# A nanobody against a Bosea DUF736 protein

The starting design is a nanobody that sits across the strands and adjoining loops of a DUF736 domain-containing protein from an unclassified Bosea. All structures and outcomes here are computational predictions, and none comes from an assay.

Target: MAVIGEFKSNGNGIVGNVRTLSVRFQARLHPIERVSRDAPDFRVTGNGAEVGAGWNAVSGDGEPYISLKLDDPSFNAPITAALWPGETEGDYTLIWNRPKREA

Starting nanobody: EVQLVESGGGLVQAGGSLRLSCAASGFTVSKNFMYWYRQAPGKEREWVAAIFGRNSKFYADSVKGRFTISRDNSKNTVYLQMNSLKPEDTAVYYCNVHRTYPPGEIEDYWGQGTQVTVSS

The two are predicted to dock like this:
Amino acid sequence: MAVIGEFKSNGNGIVGNVRTLSVRFQARLHPIERVSRDAPDFRVTGNGAEVGAGWNAVSGDGEPYISLKLDDPSFNAPITAALWPGETEGDYTLIWNRPKREA
Amino acid sequence: EVQLVESGGGLVQAGGSLRLSCAASGFTVSKNFMYWYRQAPGKEREWVAAIFGRNSKFYADSVKGRFTISRDNSKNTVYLQMNSLKPEDTAVYYCNVHRTYPPGEIEDYWGQGTQVTVSS
């Protein structure tokens, strides 16, 4: 488990920085209209370029979060992470976990 | 059983205000992503506003500065305060909850809608 970013909502979206050992960029989640039940709830840009999407999700414990999938040719691998509401209004923490190796 | 019941719609003159309510049962609004959508006759349904988290609020460009989403967790109710109404705001307004549960099950519930009509 790793904290890889801190984000804040501002009425136009959710903005923050993504930081790992090899990846560092400013990111913005833009709310979008869903076009189907499976469609994302957010489009994600990084330094102005489209880098991924976000989905509203609920954990096994019933807690709401935003599931992010981020990818770019400059990344060593795609980033899948969870954006959790923080302690303070409008704050979010981006948390990455090593994917499980299962079929 | 999940239910969403909108109320507060009506006829109002341009420049006026209305407050819509969405009473929820069967789930907790503060633990969910709550949305307002609207649909004008002959148009596709469009997103208006969302609230989730500890009070994160988002608005479509067409309503920013005029509409305010809020909620009262003790009443399990979401509100849409609509100010400076224009004829183009005329629509049926819907309350919505939508979320994904692992392993990918989706819940999508809509209210019956409440009509808002803005006259010149």
């Amino acid at each position: 488990m790793a904290v890889i970013g801190e984000f804040k909502s501002n009425g136009n979206g959710i903005v923050g920085n993504v930081r790992t050992l090899s990846v560092r960029f400013q990111a913005r989640l833009h709310p979008i209209e869903r076009v189907s039940r499976d469609a994302p709830d957010f489009r994600v840009t990084g330094n102005g370029a489209e880098v991924g999407a976000g989905w509203n999700a609920v954990s096994g414990d019933g807690e709401p979060y935003i599931s992010l999938k981020l990818d770019d040719p400059s990344f060593n691998a795609p980033i899948t992470a969870a954006l959790w509401p923080g302690e303070t209004e409008g704050d979010y923490t981006l948390i990455w976990n090593r994917p499980k190796r299962e079929a | 059983e999940v239910q969403l019941v909108e109320s507060g719609g009506g006829l109002v003159q341009a420049g006026g205000s209305l407050r819509l309510s969405c009473a929820a049962s069967g789930f907790t609004v503060s633990k969910n992503f709550m949305y307002w959508y609207r649909q004008a006759p002959g148009k596709e349904r469009e997103w208006v506003a969302a609230i989730f988290g500890r009070n994160s609020k988002f608005y479509a460009d067409s309503v920013k500065g005029r509409f305010t989403i809020s909620r009262d967790n003790s009443k399990n109710t979401v509100y849409l305060q609509m100010n400076s109404l224009k004829p183009e705001d005329t629509a049926v307004y819907y309350c919505n909850v939508h979320r994904t549960y692992p392993p990918g099950e989706i819940e999508d519930y809509w209210g019956q809608g409440t009509q808002v009509t803005v006259s010149s």

Numbering is sequential along each chain, not by an antibody scheme. In CDR1, Phe33 rests on target Asn56, Pro64, Tyr65 and Ile66, while Lys31 pairs with target Glu63. CDR2 stretches from target Pro31 and Phe42 to the loop around Glu89. CDR3 lies along target Val58 and reaches Arg34 and Arg37. Each design mutates the best so far, called the incumbent, and is compared with it.

## CDR2 and the supporting loops

After mutating asparagine 55 to isoleucine and histidine 98 to glutamate, predicted binding is reduced. In the incumbent, Asn55 hydrogen-bonds to target Glu89, and His98 lies against target Arg34 and Arg37. Isoleucine cannot make that hydrogen bond, and although glutamate might seem suited to arginines, the design finds no reliable pose.

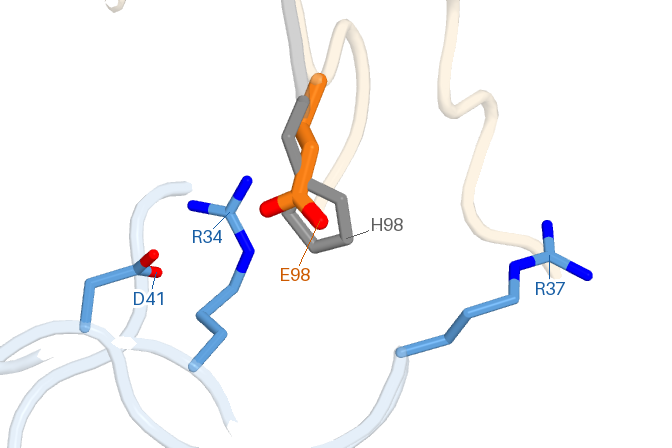
Histidine 98 to glutamate, laid onto the incumbent's pose near target Arg34, Arg37 and Asp41, with the old side chain gray, the new one orange and target residues blue. Dashes in these pictures mark polar contacts in a single prediction; the text counts only contacts that most of the models share.

Changing asparagine 55 to glutamine and serine 56 to leucine would, on this prediction, make binding weaker. Ser56 hydrogen-bonds to target Ser9 and Tyr92, which a leucine side chain cannot do. The placement is uncertain, so the lengthened amide at 55 cannot be judged separately.

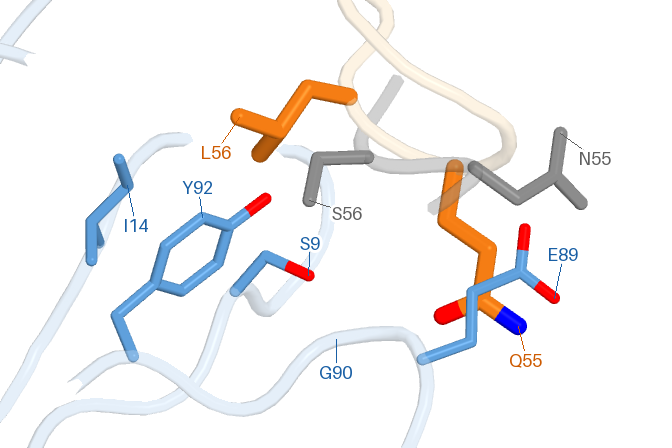
Serine 56 to leucine and asparagine 55 to glutamine, with target Ser9, Glu89 and Tyr92.

With glycine 53 to isoleucine and serine 56 to glutamate in place, modelled binding is stronger than the incumbent's. Gly53 only grazes the target, whereas Ile53 packs against its Pro64 and Pro85. Glu56 keeps the hydrogen bond to target Tyr92 and leans on Ser9. Covering the nonpolar proline rings plausibly helps, even though binder Phe52 loses some packing. Both mutations carry forward.

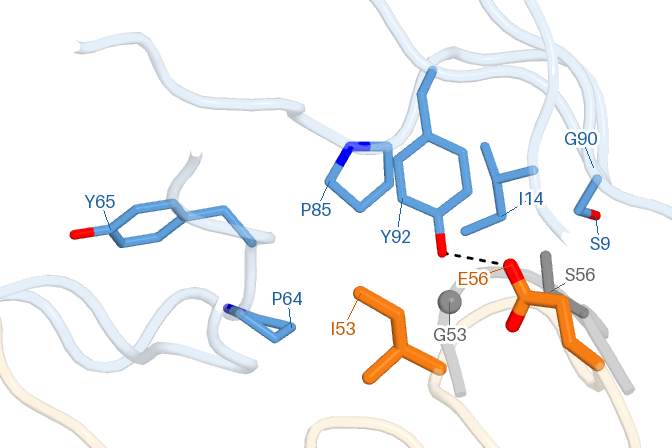
Serine 56 to glutamate and glycine 53 to isoleucine, with target Ser9, Pro64, Pro85 and Tyr92.

For the design combining phenylalanine 52 to tryptophan and asparagine 96 to serine, predicted affinity declines sharply. Phe52 sits against target Phe42, and Asn96 hydrogen-bonds to target Arg34. The larger ring may crowd its site, or serine may fall short of the arginine; no dependable pose distinguishes the two.

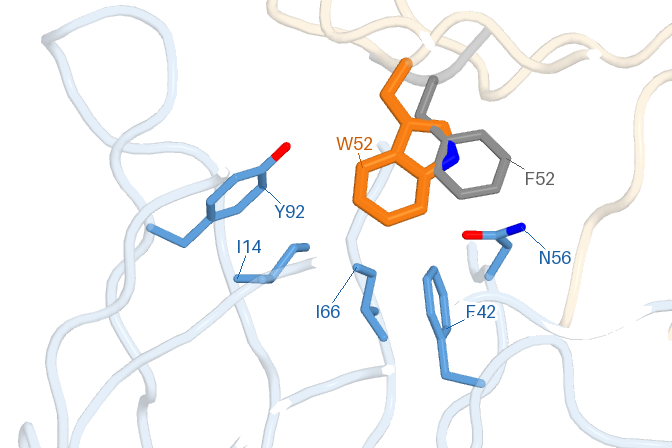
Phenylalanine 52 to tryptophan, with target Ile14, Phe42 and Ile66.

When isoleucine 53 goes to arginine and arginine 54 to asparagine, the modelled complex weakens greatly, and its arrangement is unresolved. The pair brings a charge to the position facing the target's prolines and shortens the side chain that reaches the backbone of target Gly86 and Thr88.

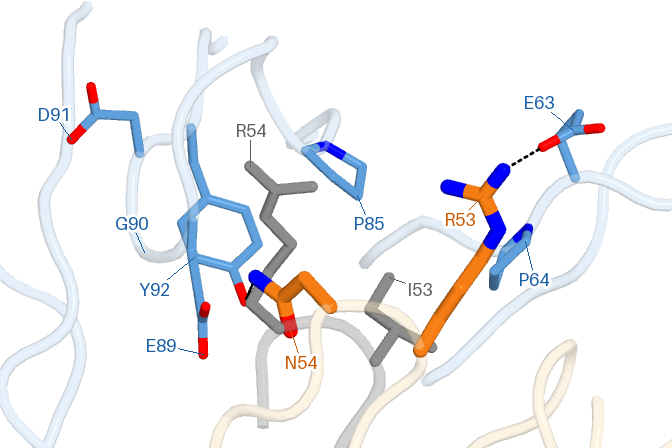
Arginine 54 to asparagine and isoleucine 53 to arginine, with target Pro64, Pro85 and Glu89.

After isoleucine 53 to valine and arginine 99 to glycine, predicted binding is much reduced, with no clear docking. Valine offers the target's prolines less surface. Glycine removes the side chain lying on target Val58 and may loosen CDR3.

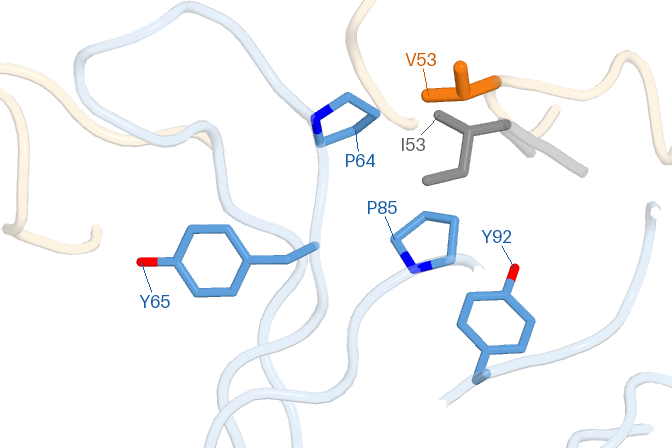
Isoleucine 53 to valine, with target Pro64, Tyr65 and Pro85.

Mutating arginine 54 to alanine and glutamate 105 to tyrosine is predicted to make binding stronger. Ala54 keeps only the packing on target Tyr92, giving up the arginine's hydrogen bonds, while binder Phe52 gains contact with target Asn56. Neither residue at 105 steadily touches the target. The contacts do not readily explain the gain, but this design becomes the incumbent.

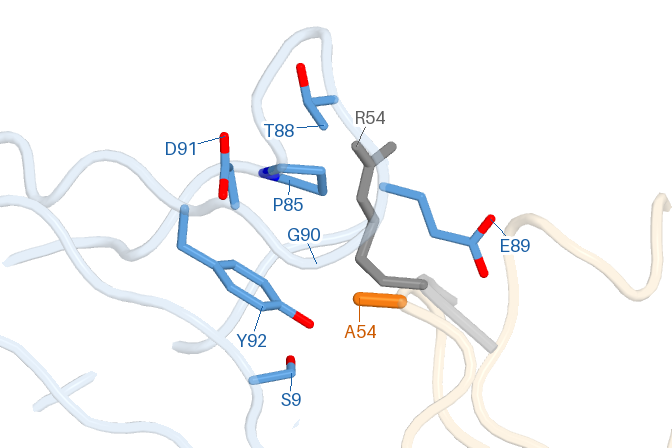
Arginine 54 to alanine, with target Pro85, Glu89 and Tyr92.

## The aromatic face and the loop tips

With phenylalanine 33 to threonine and tyrosine 35 to aspartate, computed binding is far weaker than the incumbent's, and no convincing pose emerges. Phe33 covers target Asn56, Pro64 and Ile66, while Tyr35 hydrogen-bonds to target Arg34, Asp41 and Asn56. Both rings give way to short polar groups, probably leaving a gap.

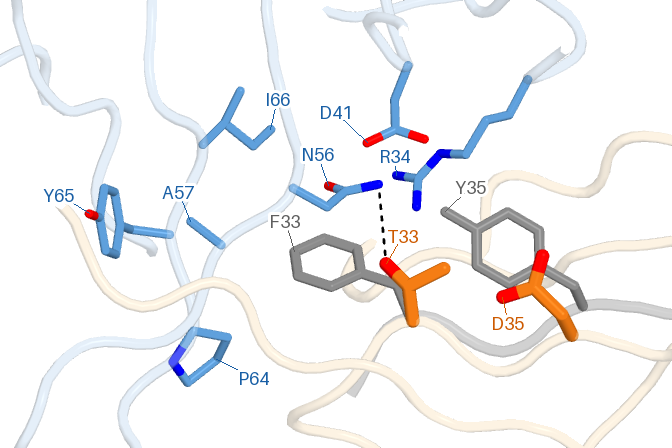
Phenylalanine 33 to threonine and tyrosine 35 to aspartate, with target Arg34, Asp41, Asn56 and Ile66.

For phenylalanine 33 to glutamate together with phenylalanine 58 to tyrosine, predicted affinity falls steeply. A carboxylate is likely a poor partner for target Pro64 and Ile66. The ring at 58, which lies on target Asn12 and Pro31, gains only a hydroxyl, but without a trustworthy pose its effect is unknown.

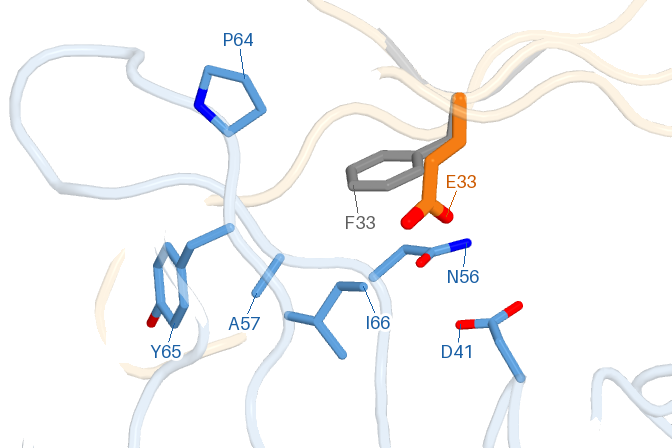
Phenylalanine 33 to glutamate, laid onto the incumbent's pose near target Asn56, Pro64 and Ile66.

Owing to asparagine 55 to serine and tyrosine 101 to valine, the modelled complex strengthens greatly. Asn55 by now only brushes target Glu89, whereas Ser55 packs against it. Val101, like the tyrosine, rests on target Val58. Binder Ala54 gains a backbone hydrogen bond to target Gly90 and Ile53 reaches target Tyr65, though Tyr35 lets go of target Asp41. The smaller side chains may let the loops seat more closely. Both join the incumbent.

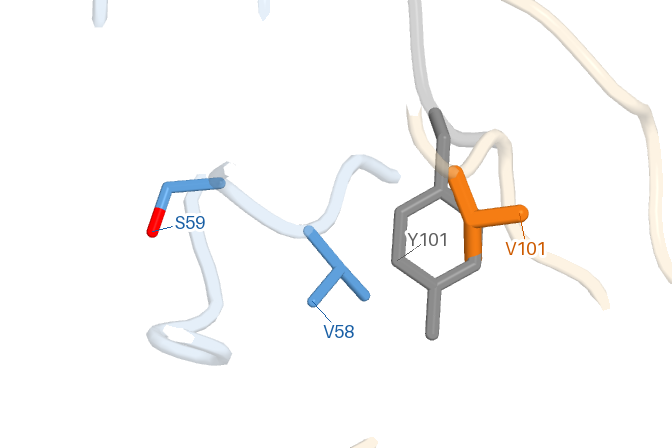
Tyrosine 101 to valine, with target Val58 and Ser59.

## The polar contacts

After glutamate 56 to tyrosine and isoleucine 106 to valine, predicted binding is much reduced, and the nanobody cannot be placed with assurance. Glu56 now hydrogen-bonds to both target Ser9 and Tyr92, an arrangement a bulky ring may be unable to reproduce. Valine also trims the side chain lying on target Arg37 and Asp38.

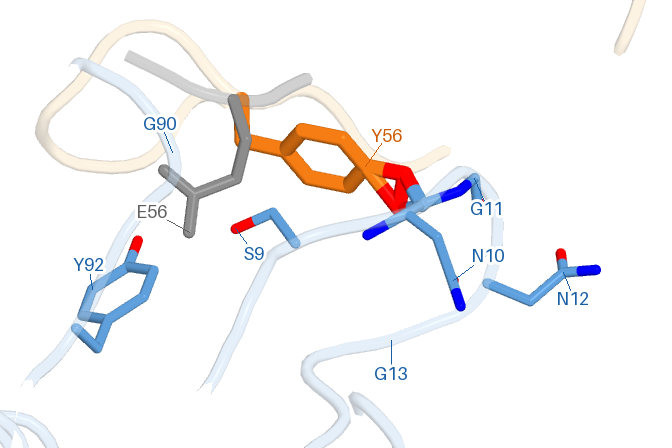
Glutamate 56 to tyrosine, with target Ser9, Asn12 and Tyr92.

Changing lysine 31 to arginine and tyrosine 35 to glutamate would, on this prediction, make binding far weaker. Arg31 keeps the salt bridge to target Glu63 and bonds to the Gly62 backbone, but leaves Pro64. Glu35 trades a hydrogen bond to target Asn56 for a salt bridge to Arg34, which puts it close to the target's Asp41. Repulsion between the acids, along with lost packing at binder positions 33, 52 and 53, may outweigh the new bonds.

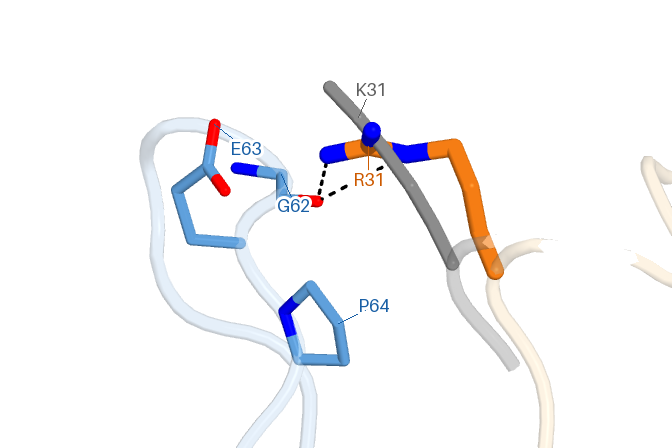
Lysine 31 to arginine, with target Gly62, Glu63 and Pro64.

With serine 55 to tyrosine and glutamate 56 to valine, modelled binding is far below the incumbent's, and the pose is indeterminate. Tyrosine adds bulk beside target Glu89. Valine, like leucine earlier, has no polar group to offer target Ser9 and Tyr92.

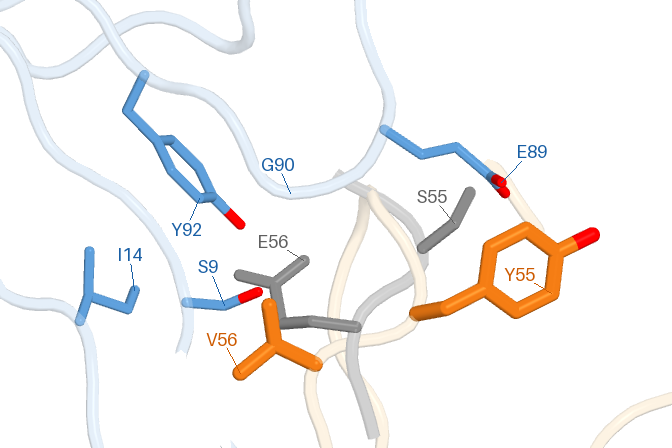
Glutamate 56 to valine and serine 55 to tyrosine, with target Ser9, Glu89 and Tyr92.

## The packing surfaces

For phenylalanine 33 to lysine paired with phenylalanine 58 to threonine, predicted affinity drops heavily, with no credible docking. Lysine brings charge to a site bordered by target Phe42 and Ile66. Threonine is probably too small to cover target Gly11, Asn12, Gly13 and Pro31 as the ring does.

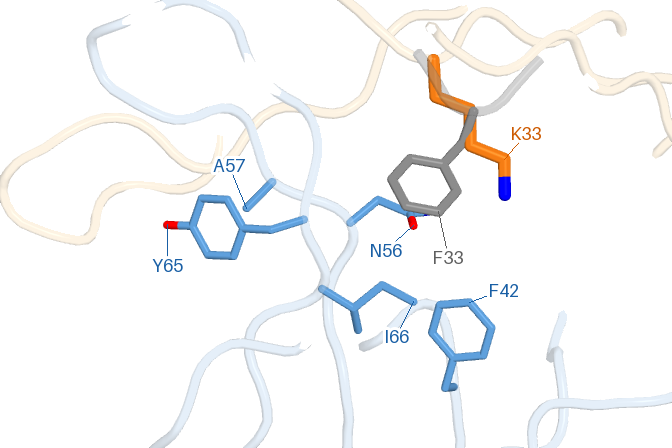
Phenylalanine 33 to lysine, with target Phe42, Asn56 and Ile66.

When serine 55 goes to tyrosine and phenylalanine 58 to tryptophan, the computed complex weakens markedly. Tyr55 still meets target Glu89. Trp58 keeps target Gly13 and Pro31 but exchanges Gly11 and Asn12 for Ile14. Binder Lys31, Phe52 and Ile53 each lose packing, suggesting that the added bulk displaces the nanobody.

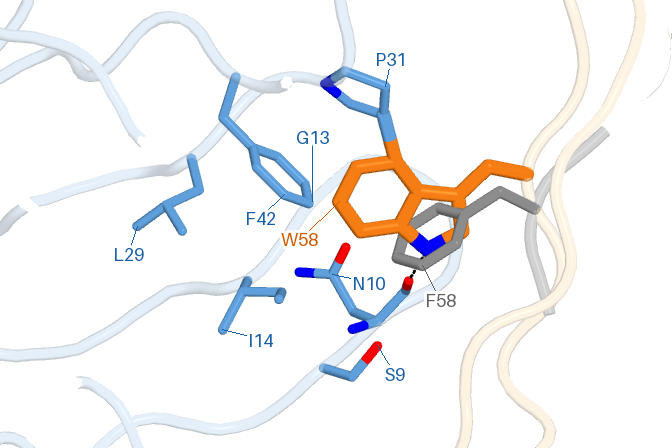
Phenylalanine 58 to tryptophan, with target Gly13, Ile14 and Pro31.

After phenylalanine 33 to tryptophan and isoleucine 106 to methionine, predicted binding is greatly reduced. Trp33 spreads onto target Ala57, Pro64 and Tyr65 but leaves Phe42. Met106 holds target Arg37 but not Asp38. Binder Trp47 and Asn96 lose their hydrogen bonds to target Glu33 and Arg34, so the broader ring contact may come at the expense of the overall fit.

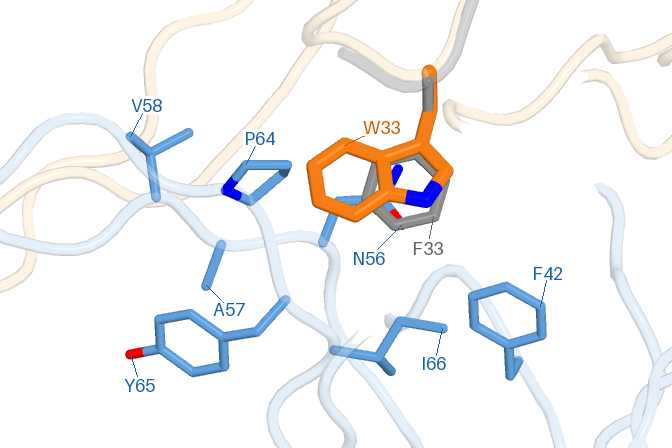
Phenylalanine 33 to tryptophan, with target Phe42, Ala57, Pro64 and Tyr65.

Mutating isoleucine 53 to leucine and isoleucine 106 to valine is expected to make binding far weaker. Leu53 retains the target's prolines but misses its Tyr65 and Tyr92. Val106 keeps its packing yet loses the backbone hydrogen bond to target Arg37, and binder Ala54 loses its bond to target Gly90. Despite new contacts elsewhere, side-chain shape appears to matter beyond hydrophobicity.

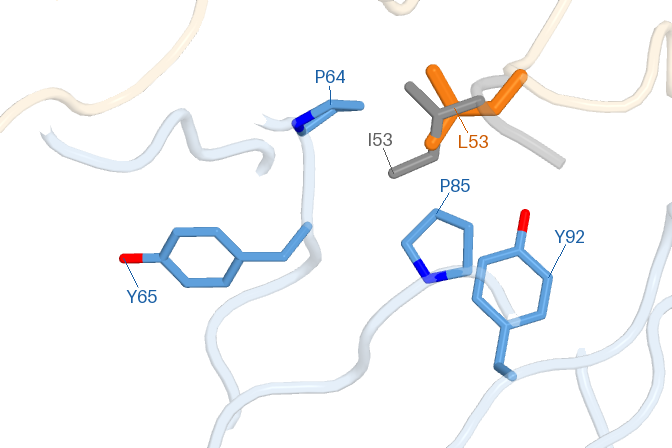
Isoleucine 53 to leucine, with target Pro64, Tyr65, Pro85 and Tyr92.

With phenylalanine 33 to serine and threonine 100 to asparagine, predicted binding is much weaker than the incumbent's, and no firm pose results. Serine removes the ring from target Phe42 and Ile66. Thr100 pairs backbone to backbone with target Asn56 and Val58, an extended geometry that asparagine generally favors less.

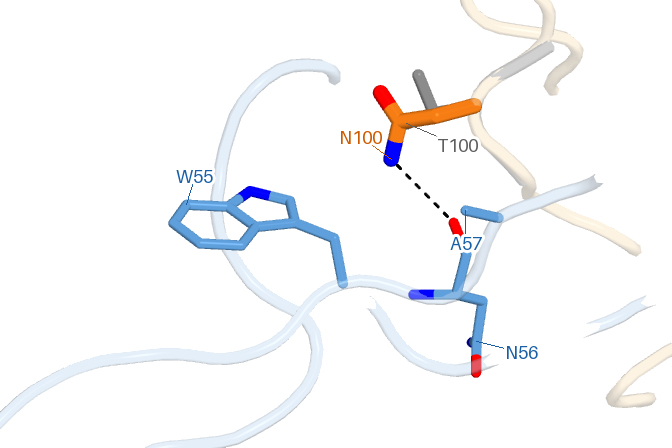
Threonine 100 to asparagine, with target Trp55, Asn56 and Ala57.

For phenylalanine 52 to isoleucine with alanine 54 to leucine, computed affinity declines sharply. Ile52 leaves target Pro31 and Phe42 and merely skims Ile14 and Tyr92. Leu54 extends to target Pro85 and Glu89 but loses the backbone hydrogen bond to Gly90. Binder Ile53 and Ser55 also shed contacts, as though CDR2 sits less snugly.

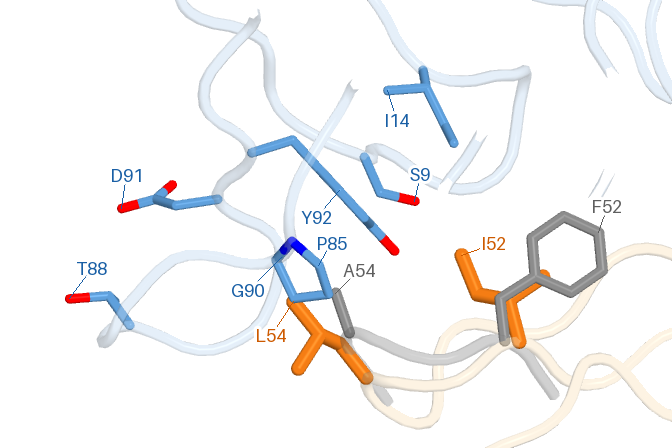
Alanine 54 to leucine and phenylalanine 52 to isoleucine, with target Ile14, Pro85, Gly90 and Tyr92.

## The whole interface

The best design carries Ile53, Ala54, Ser55, Glu56, Val101 and Tyr105. It is predicted to bind far better than the start, with a confidently modelled interface.

Final nanobody: EVQLVESGGGLVQAGGSLRLSCAASGFTVSKNFMYWYRQAPGKEREWVAAIFIASEKFYADSVKGRFTISRDNSKNTVYLQMNSLKPEDTAVYYCNVHRTVPPGYIEDYWGQGTQVTVSS

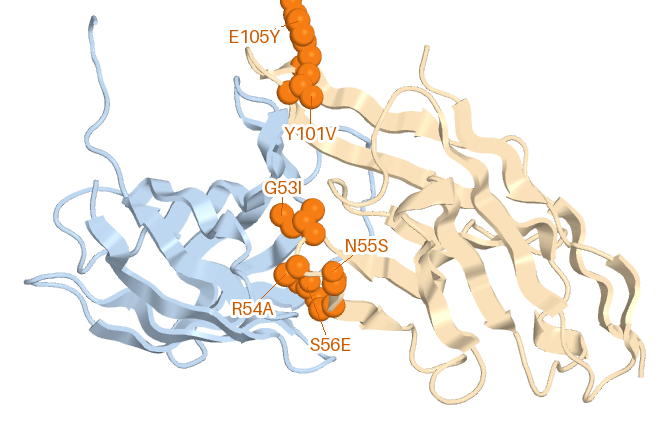
The final complex, with the target pale blue, the binder pale orange and the side chains that differ from the start as orange spheres.

Because mutations come in pairs, each position's preference is an inference. The predictions favor phenylalanine at binder positions 33, 52 and 58, covering the target's Ile66, Phe42, Pro31 and the Gly11 to Gly13 stretch. In CDR2 they favor isoleucine at 53 against target Pro64, Tyr65, Pro85 and Tyr92, small residues at 54 and 55 beside target Glu89 and Gly90, and glutamate at 56 to hydrogen-bond with target Ser9 and Tyr92.

The favored design also keeps Lys31 paired with target Glu63, Tyr35 bonded to target Asn56, and Asn96 and His98 beside target Arg34. Thr100 and Ile106 make backbone hydrogen bonds to the target, and the compact Val101 rests on its Val58. Tyr105 has no evident role at the interface.

The predictions disfavor enlarging or removing the phenylalanine rings, charge at 33 or 53, bulk at 55, hydrophobic residues at 56, and acids at 35 or 98, near the target's Asp41.